Tuning a nanobody against a bacterial 4Fe-4S ferredoxin-type protein

How can a binder cover exposed leucine, valine and methionine side chains while also satisfying the glutamates, arginine and backbone polar groups among them? That is the problem posed by this site on a bacterial 4Fe-4S ferredoxin-type domain-containing protein. All structures and binding effects described here are computed rather than measured.

Target sequence: MAGHVTFLEERCKGCELCLSVCPRHIIVMRAETNAKGYHPATVERMDECTGCASCARMCPDSVITVERG

Starting nanobody: QVQLVESGGGVVQPGRSLRLSCAASGSLSNLVLMGWYRQAPGKQRELVASIHVKYGHINYADSVKGRFTISRDNSKNTMYLQMNSLKPEDTAVYYCYALLRDYYYDGYYYYTHYWGQGTQVTVSS

A model of the two together, with the target as the first chain:
Amino acid sequence: MAGHVTFLEERCKGCELCLSVCPRHIIVMRAETNAKGYHPATVERMDECTGCASCARMCPDSVITVERG
Amino acid sequence: QVQLVESGGGVVQPGRSLRLSCAASGSLSNLVLMGWYRQAPGKQRELVASIHVKYGHINYADSVKGRFTISRDNSKNTMYLQMNSLKPEDTAVYYCYALLRDYYYDGYYYYTHYWGQGTQVTVSS
Repeated sequence: MAGHVTFLEERCKGCELCLSVCPRHIIVMRAETNAKGYHPATVERMDECTGCASCARMCPDSVITVERG
Repeated sequence: QVQLVESGGGVVQPGRSLRLSCAASGSLSNLVLMGWYRQAPGKQRELVASIHVKYGHINYADSVKGRFTISRDNSKNTMYLQMNSLKPEDTAVYYCYALLRDYYYDGYYYYTHYWGQGTQVTVSS
């Protein structure tokens, strides 16, 4: 049941859509911007990730990778 | 506090149309995104359509593209979902959803998720 997510933060455009589909509400946005000036998404409490991949399926920029181990 | 009130659901025959409305009220200055989600019996809640308030990005589930249209009336804080060419698989409880930026802490922005109570849409002959 344990999951892990990785964000390619430099490709994230800060659309915030992934936040809407995370069942544990563990996705947050960094206040610091990436090189392109966007606030990238990240996970604050990784130990709560279930590995459901809803965030990756939602992301329009394909920046999220989900693993389940 | 934010309140979301849906209306417009009902029972219709396949191929017909419905228009859902969601009125948002309360403390909306930090509103980021509004959307429609649906949940059929025995299934997980899924995104139908969303609109980002600041950037205007609109997203649709593949299953509804070309049939459903999301729109928002900024002057009334009301969001709409026009559902055309309805199919039995569209049968579900439809929820209005709002995402608000809540607070900053230690380098992160945190968000609050609001859901309406839902409105039933049933497509059956």

Numbering is sequential along each chain, with no antibody scheme. Residues belong to the binder unless marked as the target's. Of the binding loops, CDR1 and CDR2 start near target Glu16 and Leu17, while CDR3 reaches from target Leu19 to the Val28–Ala31 stretch. Each variant is made from and compared with the reference, the best design so far.

1. Would His52Ile + Leu99Thr + Tyr108Leu be a step backward for this binder? Result: Yes, predicted binding worsens, and the starting design stays. In the reference, His52 hydrogen-bonds to target Glu16, Leu99 rests on target Leu19, and Tyr108 covers target Val28, Arg30 and Thr42. The variant cannot be placed reliably. Losing a hydrogen-bonding group and shrinking the packing side chains may all contribute.

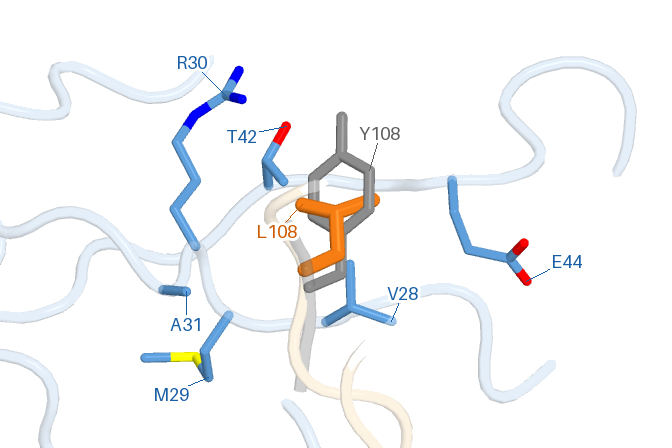
Tyr108Leu near target Val28, Arg30 and Thr42, with the old side chain gray, the new one orange and target residues blue. Each close-up shows one of several predicted models, with close polar atoms joined by dashes; some don't hold up in repeat predictions, and the text doesn't count them.

2. Is Leu99Asp + Tyr111Gln + His113Ile neutral as far as predicted binding goes? Result: No, it is predicted to be highly detrimental. All three original residues touch target Leu19, and Tyr111 also meets target Met29 and hydrogen-bonds to target Glu16. No dependable complex emerges. Putting a carboxylate beside a leucine while removing neighboring rings probably spoils a nonpolar cluster.

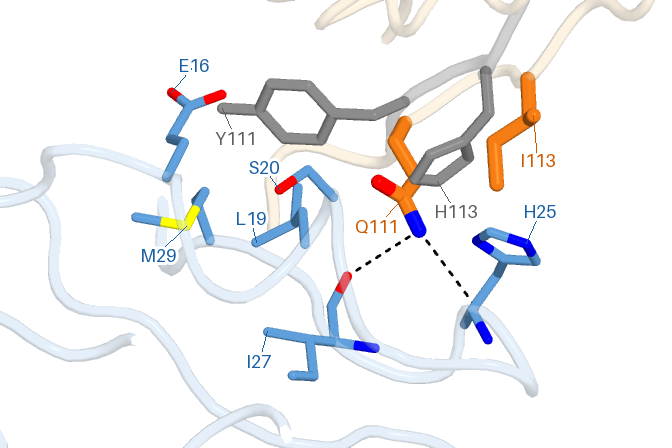
Tyr111Gln + His113Ile around target Glu16, Leu19 and His25.

3. Does Tyr104Lys + His113Pro push predicted affinity up or down? Result: Down. Lys104 still touches target Ala31, but Pro113 gives up the histidine's contact with target Leu19 and only grazes target His25. Elsewhere, Asn59 leaves target Leu17 and Tyr109 gains packing against target Met29. Thinner coverage of the target's helix may be the cost.

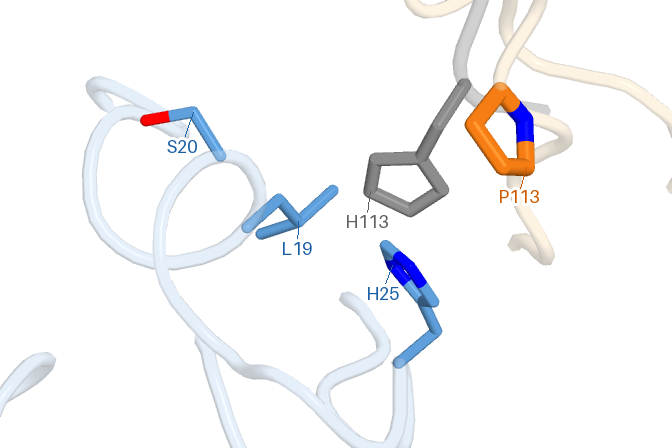
His113Pro beside target Leu19 and His25.

4. Would Asn59Thr + Leu99Ile + His113Pro be a step backward? Result: No, a predicted step forward, and this becomes the reference. Thr59 in CDR2 meets target Met58 instead of Leu17, Ile99 keeps target Leu19, and Pro113 lies against target His25. Leu33 shifts from target Leu17 to Leu19 and Ser20, and His52 gains a hydrogen bond to the target Cys15 backbone. In the framework, Tyr37 loses a hydrogen bond to target Ser20 and Leu47 leaves target Met58. Since Pro113 also appears in variant 3, either its value depends on its neighbors or the other changes supply the gain.

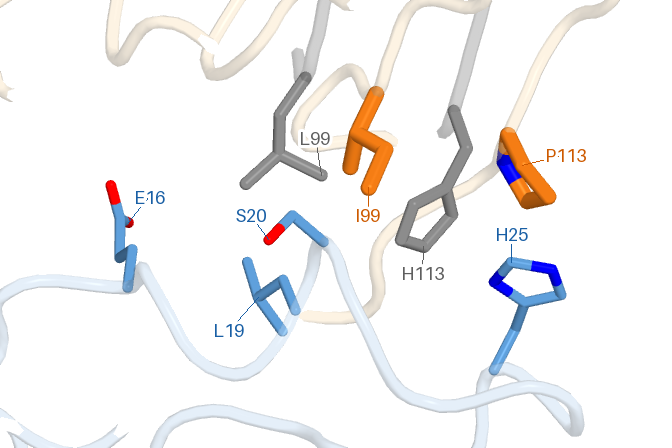
His113Pro + Leu99Ile near target Leu19, Ser20 and His25.

5. Is Tyr108Glu + Tyr109Phe a neutral change? Result: No, computed binding falls sharply, and the variant is dropped. Reference Tyr108 spreads over target Val28, Arg30, Thr42 and Glu44 and hydrogen-bonds to that arginine, while Tyr109 pairs backbones with target Met29. The new arrangement is uncertain. Phenylalanine could keep a backbone bond, so suspicion falls on Glu108, which lacks a ring and may repel target Glu44.

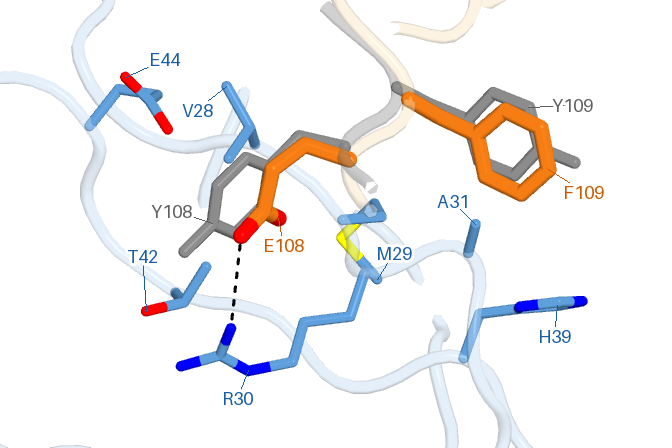
Tyr108Glu + Tyr109Phe near target Met29, Arg30 and Glu44.

6. Which way does Met34Glu + Ile99Leu + Pro113Tyr push modelled affinity? Result: Far down. Met34 in CDR1 has no lasting target contact, whereas Ile99 and Pro113 meet target Leu19 and His25, respectively. The variant has no trustworthy placement. Leucine already fits position 99 in the starting design, so the bulky Tyr113 or the new charge seems a likelier cause.

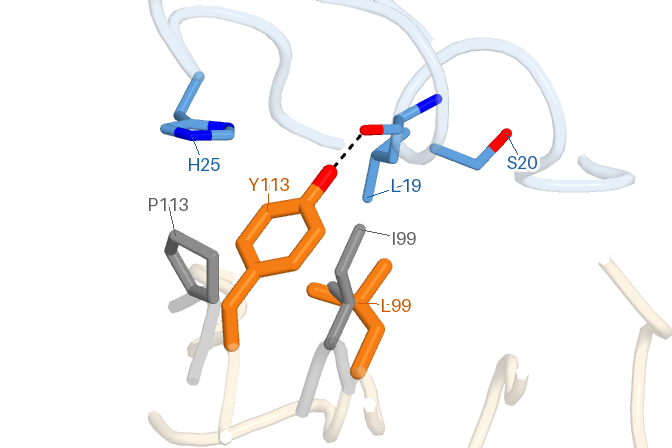
Pro113Tyr + Ile99Leu beside target Leu19 and His25.

7. Would Gly56Asn + Pro113Lys set this binder back? Result: Yes, predicted binding worsens greatly. Gly56 makes no steady contact, Pro113 leans on target His25, and the variant's contacts cannot be assigned. A long, charged lysine may be a poor substitute for the compact proline ring, although replacing glycine could also disturb CDR2.

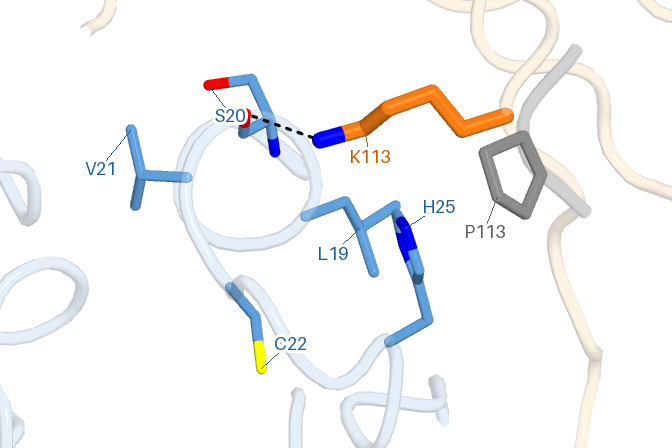
Pro113Lys near target Ser20 and His25.

8. Is Leu33Asn + His57Met + Tyr108Phe neutral for predicted binding? Result: No, it is detrimental in the model. Asn33 keeps target Ser20 but loses Leu19, while Met57 keeps target Leu17 and adds Met58. Phe108 preserves the ring's packing but lacks the hydrogen bond to target Arg30. Bonds from His52 to target Glu16 and from Tyr37 to the target Ser20 backbone also vanish. These losses apparently outweigh the new packing, which includes Tyr55 against target Cys15 and Leu17.

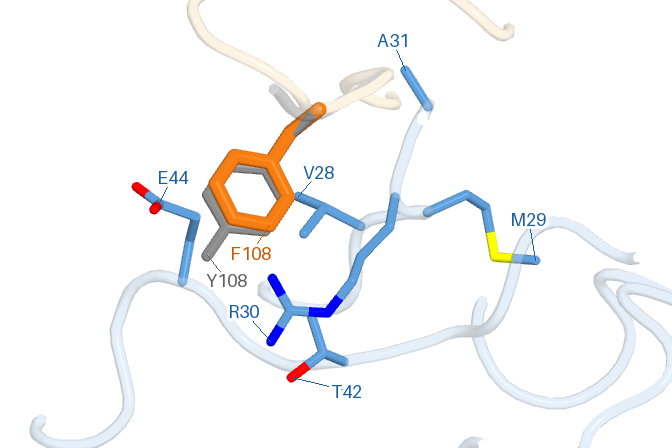
Tyr108Phe among target Val28, Arg30, Thr42 and Glu44.

9. In your view, does Leu33Phe + Tyr109Phe push predicted affinity up or down? Result: Neither direction, it seems, so the reference stays. Phe33 retains target Ser20 and trades target Leu19 for Glu16 and Leu17, and Ile99 also loses target Leu19. Gains and losses may cancel. Phe109 keeps both the backbone bond to target Met29 and the contact with target Ala31, so neither needs the hydroxyl.

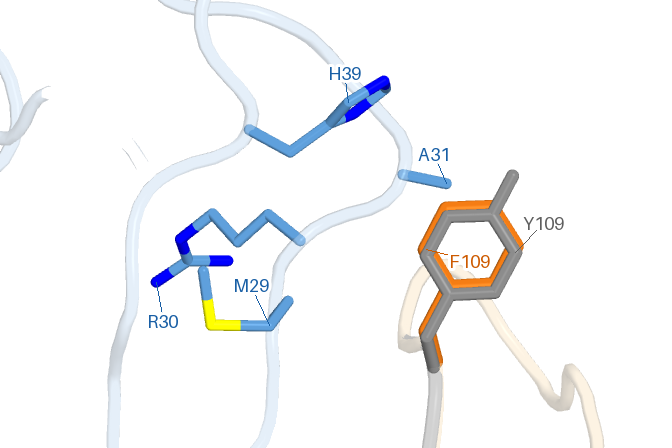
Tyr109Phe beside target Met29 and Ala31.

10. Would Tyr55Asp + Arg101Lys + Tyr111Ile be a step backward? Result: Yes, a large one in predicted binding. In the reference, Tyr55 only brushes target Cys15 and Arg101 has no steady partner, but Tyr111 hydrogen-bonds to target Glu16 and lies against target Leu19 and Met29. No reliable complex is found. Tyr111Ile is the leading suspect, since isoleucine offers neither the reach nor the hydroxyl.

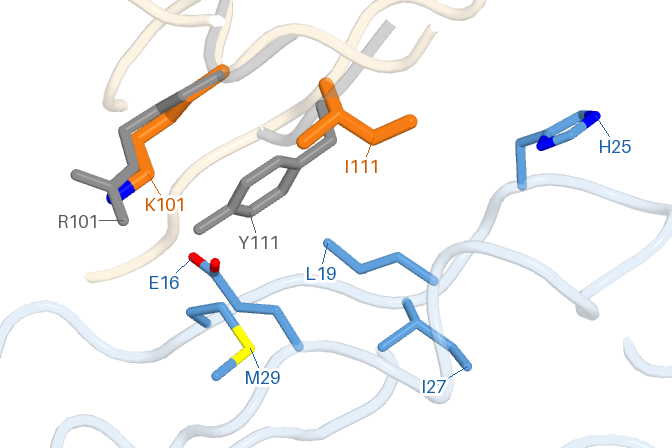
Tyr111Ile + Arg101Lys laid onto the reference pose, near target Glu16, Leu19 and Met29.

11. Is Tyr97Phe + Tyr110Glu + Pro113Arg a neutral change? Result: No, expected binding is much poorer. Beforehand, Tyr97 skims target Ser20, Tyr110 covers target Val28 and Pro113 meets target His25. Afterward, the binding geometry is unresolved. Charged side chains may suit those packing roles badly, and Glu110 could also be repelled by target Glu44.

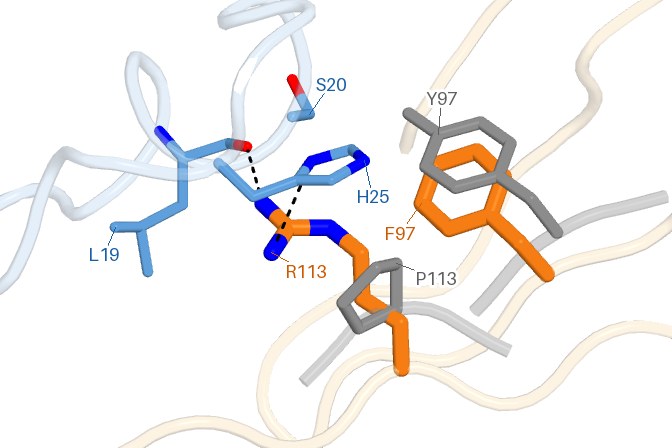
Pro113Arg + Tyr97Phe near target Ser20 and His25.

12. Does Tyr104Leu + Tyr108Phe + Tyr109Glu raise or lower computed affinity? Result: It lowers it greatly. Reference Tyr104 and Tyr109 both contact target Ala31, and Tyr108 hydrogen-bonds to target Arg30. With no credible placement for the variant, one can only infer that removing the rings around that alanine, along with the Tyr108 hydroxyl, unsettles CDR3.

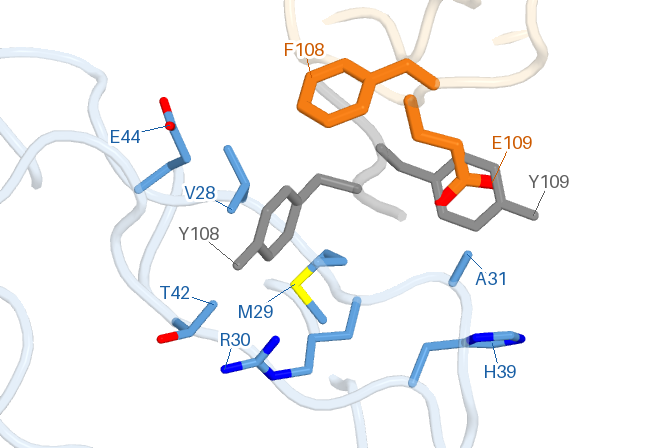
Tyr108Phe + Tyr109Glu laid onto the reference pose, near target Met29, Arg30 and Ala31.

13. Would His57Tyr + Tyr97Met be a step backward for this binder? Result: No, predicted binding improves, and both changes enter the reference. Tyr57 in CDR2 keeps the histidine's contact with target Leu17 and extends to target Cys15. Met97 gives up only a faint touch on target Ser20. The larger ring may cover this nonpolar spot better, though Met97 could also help from within the nanobody.

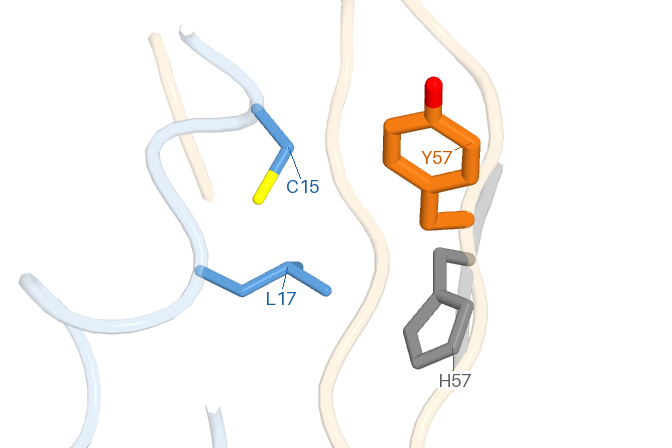
His57Tyr beside target Cys15 and Leu17.

14. Is Tyr57Pro + Tyr110Arg neutral as far as modelled binding goes? Result: No, it is strongly detrimental and is discarded. Pro57 retains target Leu17 but loses Cys15. Arg110 keeps target Val28 and forms a salt bridge with target Glu44, which Tyr108 stops touching, while Tyr111 gains target Val28. These contacts hardly explain so large a drop. Proline may strain the CDR2 backbone, and an exposed salt bridge often repays little.

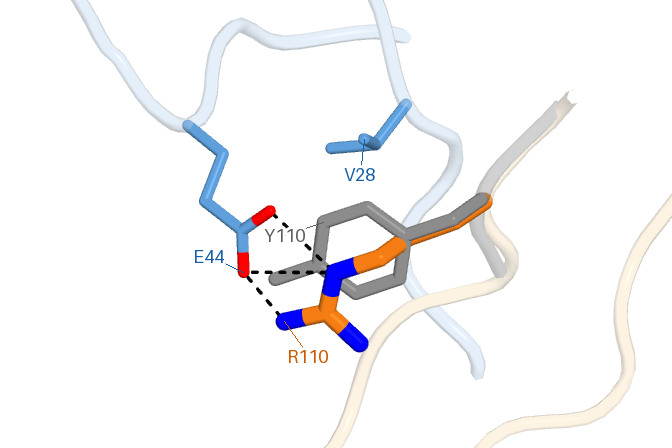
Tyr110Arg near target Val28 and Glu44.

15. Would you say Met34Glu + Val53Ile + Tyr55Ser pushes predicted affinity up or down? Result: Up, and the variant becomes the reference. Positions 34 and 53 have no steady target contact before or after. Ser55 drops the tyrosine's light touch on target Gly14 and Cys15, and Tyr57 also loses target Cys15. The contacts do not explain the gain, which may reflect loop shape. Glu34, also present in variant 6, is evidently acceptable in this setting.

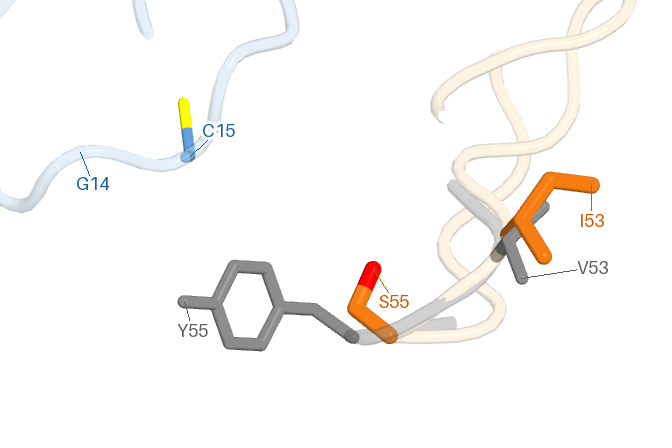
Tyr55Ser + Val53Ile with target Gly14 and Cys15.

16. Would Val32Thr + Ile99Tyr + Tyr109Leu be a step backward? Result: Yes, computed binding is far worse. In the reference, Val32 meets target Glu16, Ile99 meets target Leu19, and Tyr109 lies along target Met29 and Ala31. The variant settles into no clear position. Tyrosine may crowd position 99, and Leu109 may be a poor stand-in for a flat ring, but no change is tested alone.

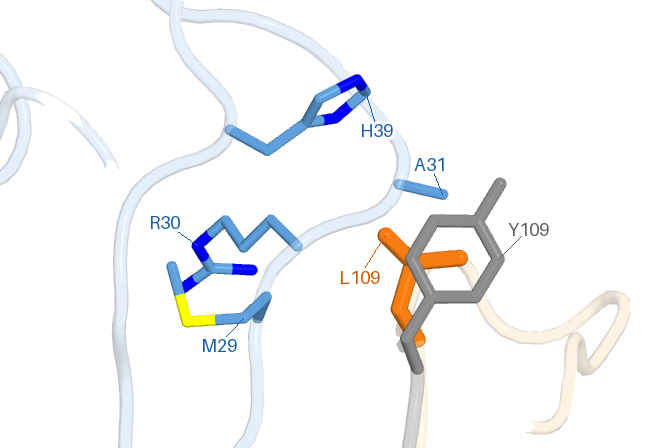
Tyr109Leu beside target Met29 and Ala31.

17. Is Gly56Asp + Tyr104Lys + Asp106Gly a neutral change? Result: Yes, about neutral in predicted binding, and it is not carried forward. Positions 56 and 106 still have no steady target partner, and Lys104 touches target Ala31 as tyrosine does, presumably through its hydrocarbon stem. This tolerance hints that Pro113Lys matters more than the loss of Gly56 in variant 7.

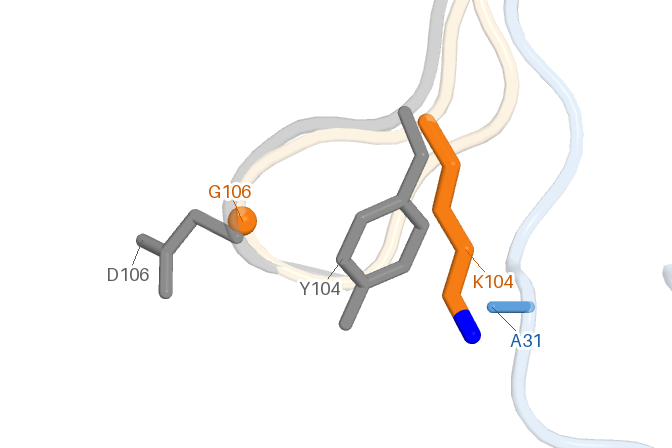
Tyr104Lys + Asp106Gly near target Ala31.

18. Does Arg101Tyr + Tyr110Trp + Tyr111Arg push expected affinity up or down? Result: Steeply down, so the reference stands. There, Arg101 just reaches target Glu16, Tyr110 covers target Val28, and Tyr111 links target Glu16, Leu19 and Met29. The variant yields no convincing complex. Arg111 might pair with the glutamate but probably cannot reproduce the ring's packing, and the new aromatics may add crowding.

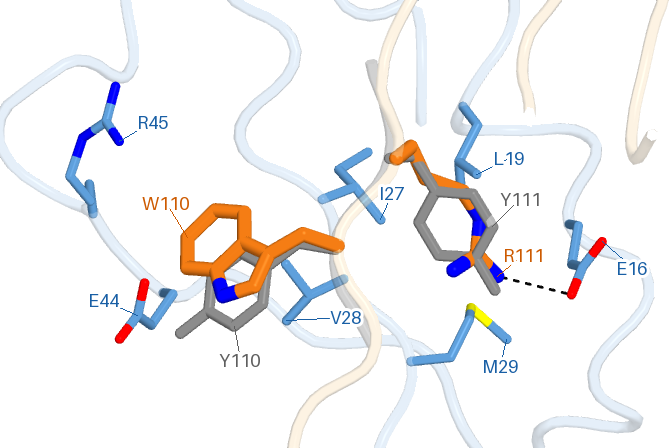
Tyr111Arg + Tyr110Trp among target Glu16, Leu19, Val28 and Met29.

The best design is variant 15, predicted to bind far better than the start, with a confidently modelled interface. It carries Met34Glu + Val53Ile + Tyr55Ser + His57Tyr + Asn59Thr + Tyr97Met + Leu99Ile + His113Pro.

Final sequence: QVQLVESGGGVVQPGRSLRLSCAASGSLSNLVLEGWYRQAPGKQRELVASIHIKSGYITYADSVKGRFTISRDNSKNTMYLQMNSLKPEDTAVYYCMAILRDYYYDGYYYYTPYWGQGTQVTVSS

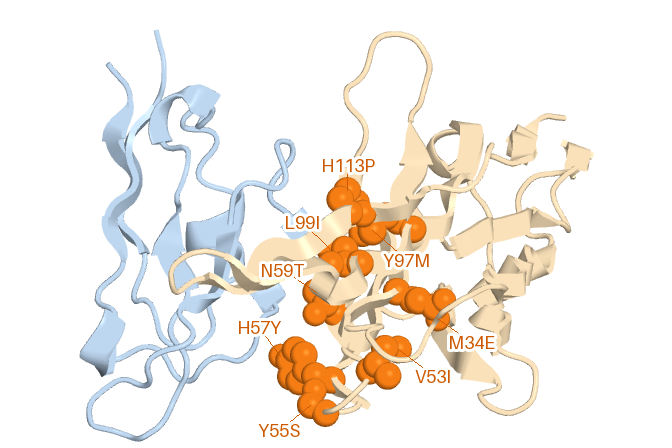
The final complex, with the target pale blue, the binder pale orange and side chains that differ from the start as orange spheres.

What does this target want from a binder? Because the changes come in groups, each preference is an inference. The predictions favor an aromatic CDR3 along the target's strand, with Gly107 and Tyr109 pairing backbones with target Ala31 and Met29. Tyrosine is preferred at 108 and 111, where it combines broad packing with hydrogen bonds to target Arg30 and Glu16, respectively. Position 109 appears to accept either tyrosine or phenylalanine, and Tyr110 suits target Val28.

Around the helix, the predictions favor aliphatic side chains at 33 and 99 against target Leu19, and compact Pro113 against target His25, at least alongside Ile99 and Thr59. His52 supplies hydrogen bonds to target Cys15 and Glu16, while Tyr57 and Thr59 cover target Leu17 and Met58. Framework Tyr37 and Leu47 meet target Ser20 and Val21.

The predictions disfavor combinations that put charge at 99, 108–111 or 113, strip the rings from 108–111, or place proline at 57, even when a new salt bridge forms. They leave more freedom at peripheral positions such as 55, 56, 104 and 106.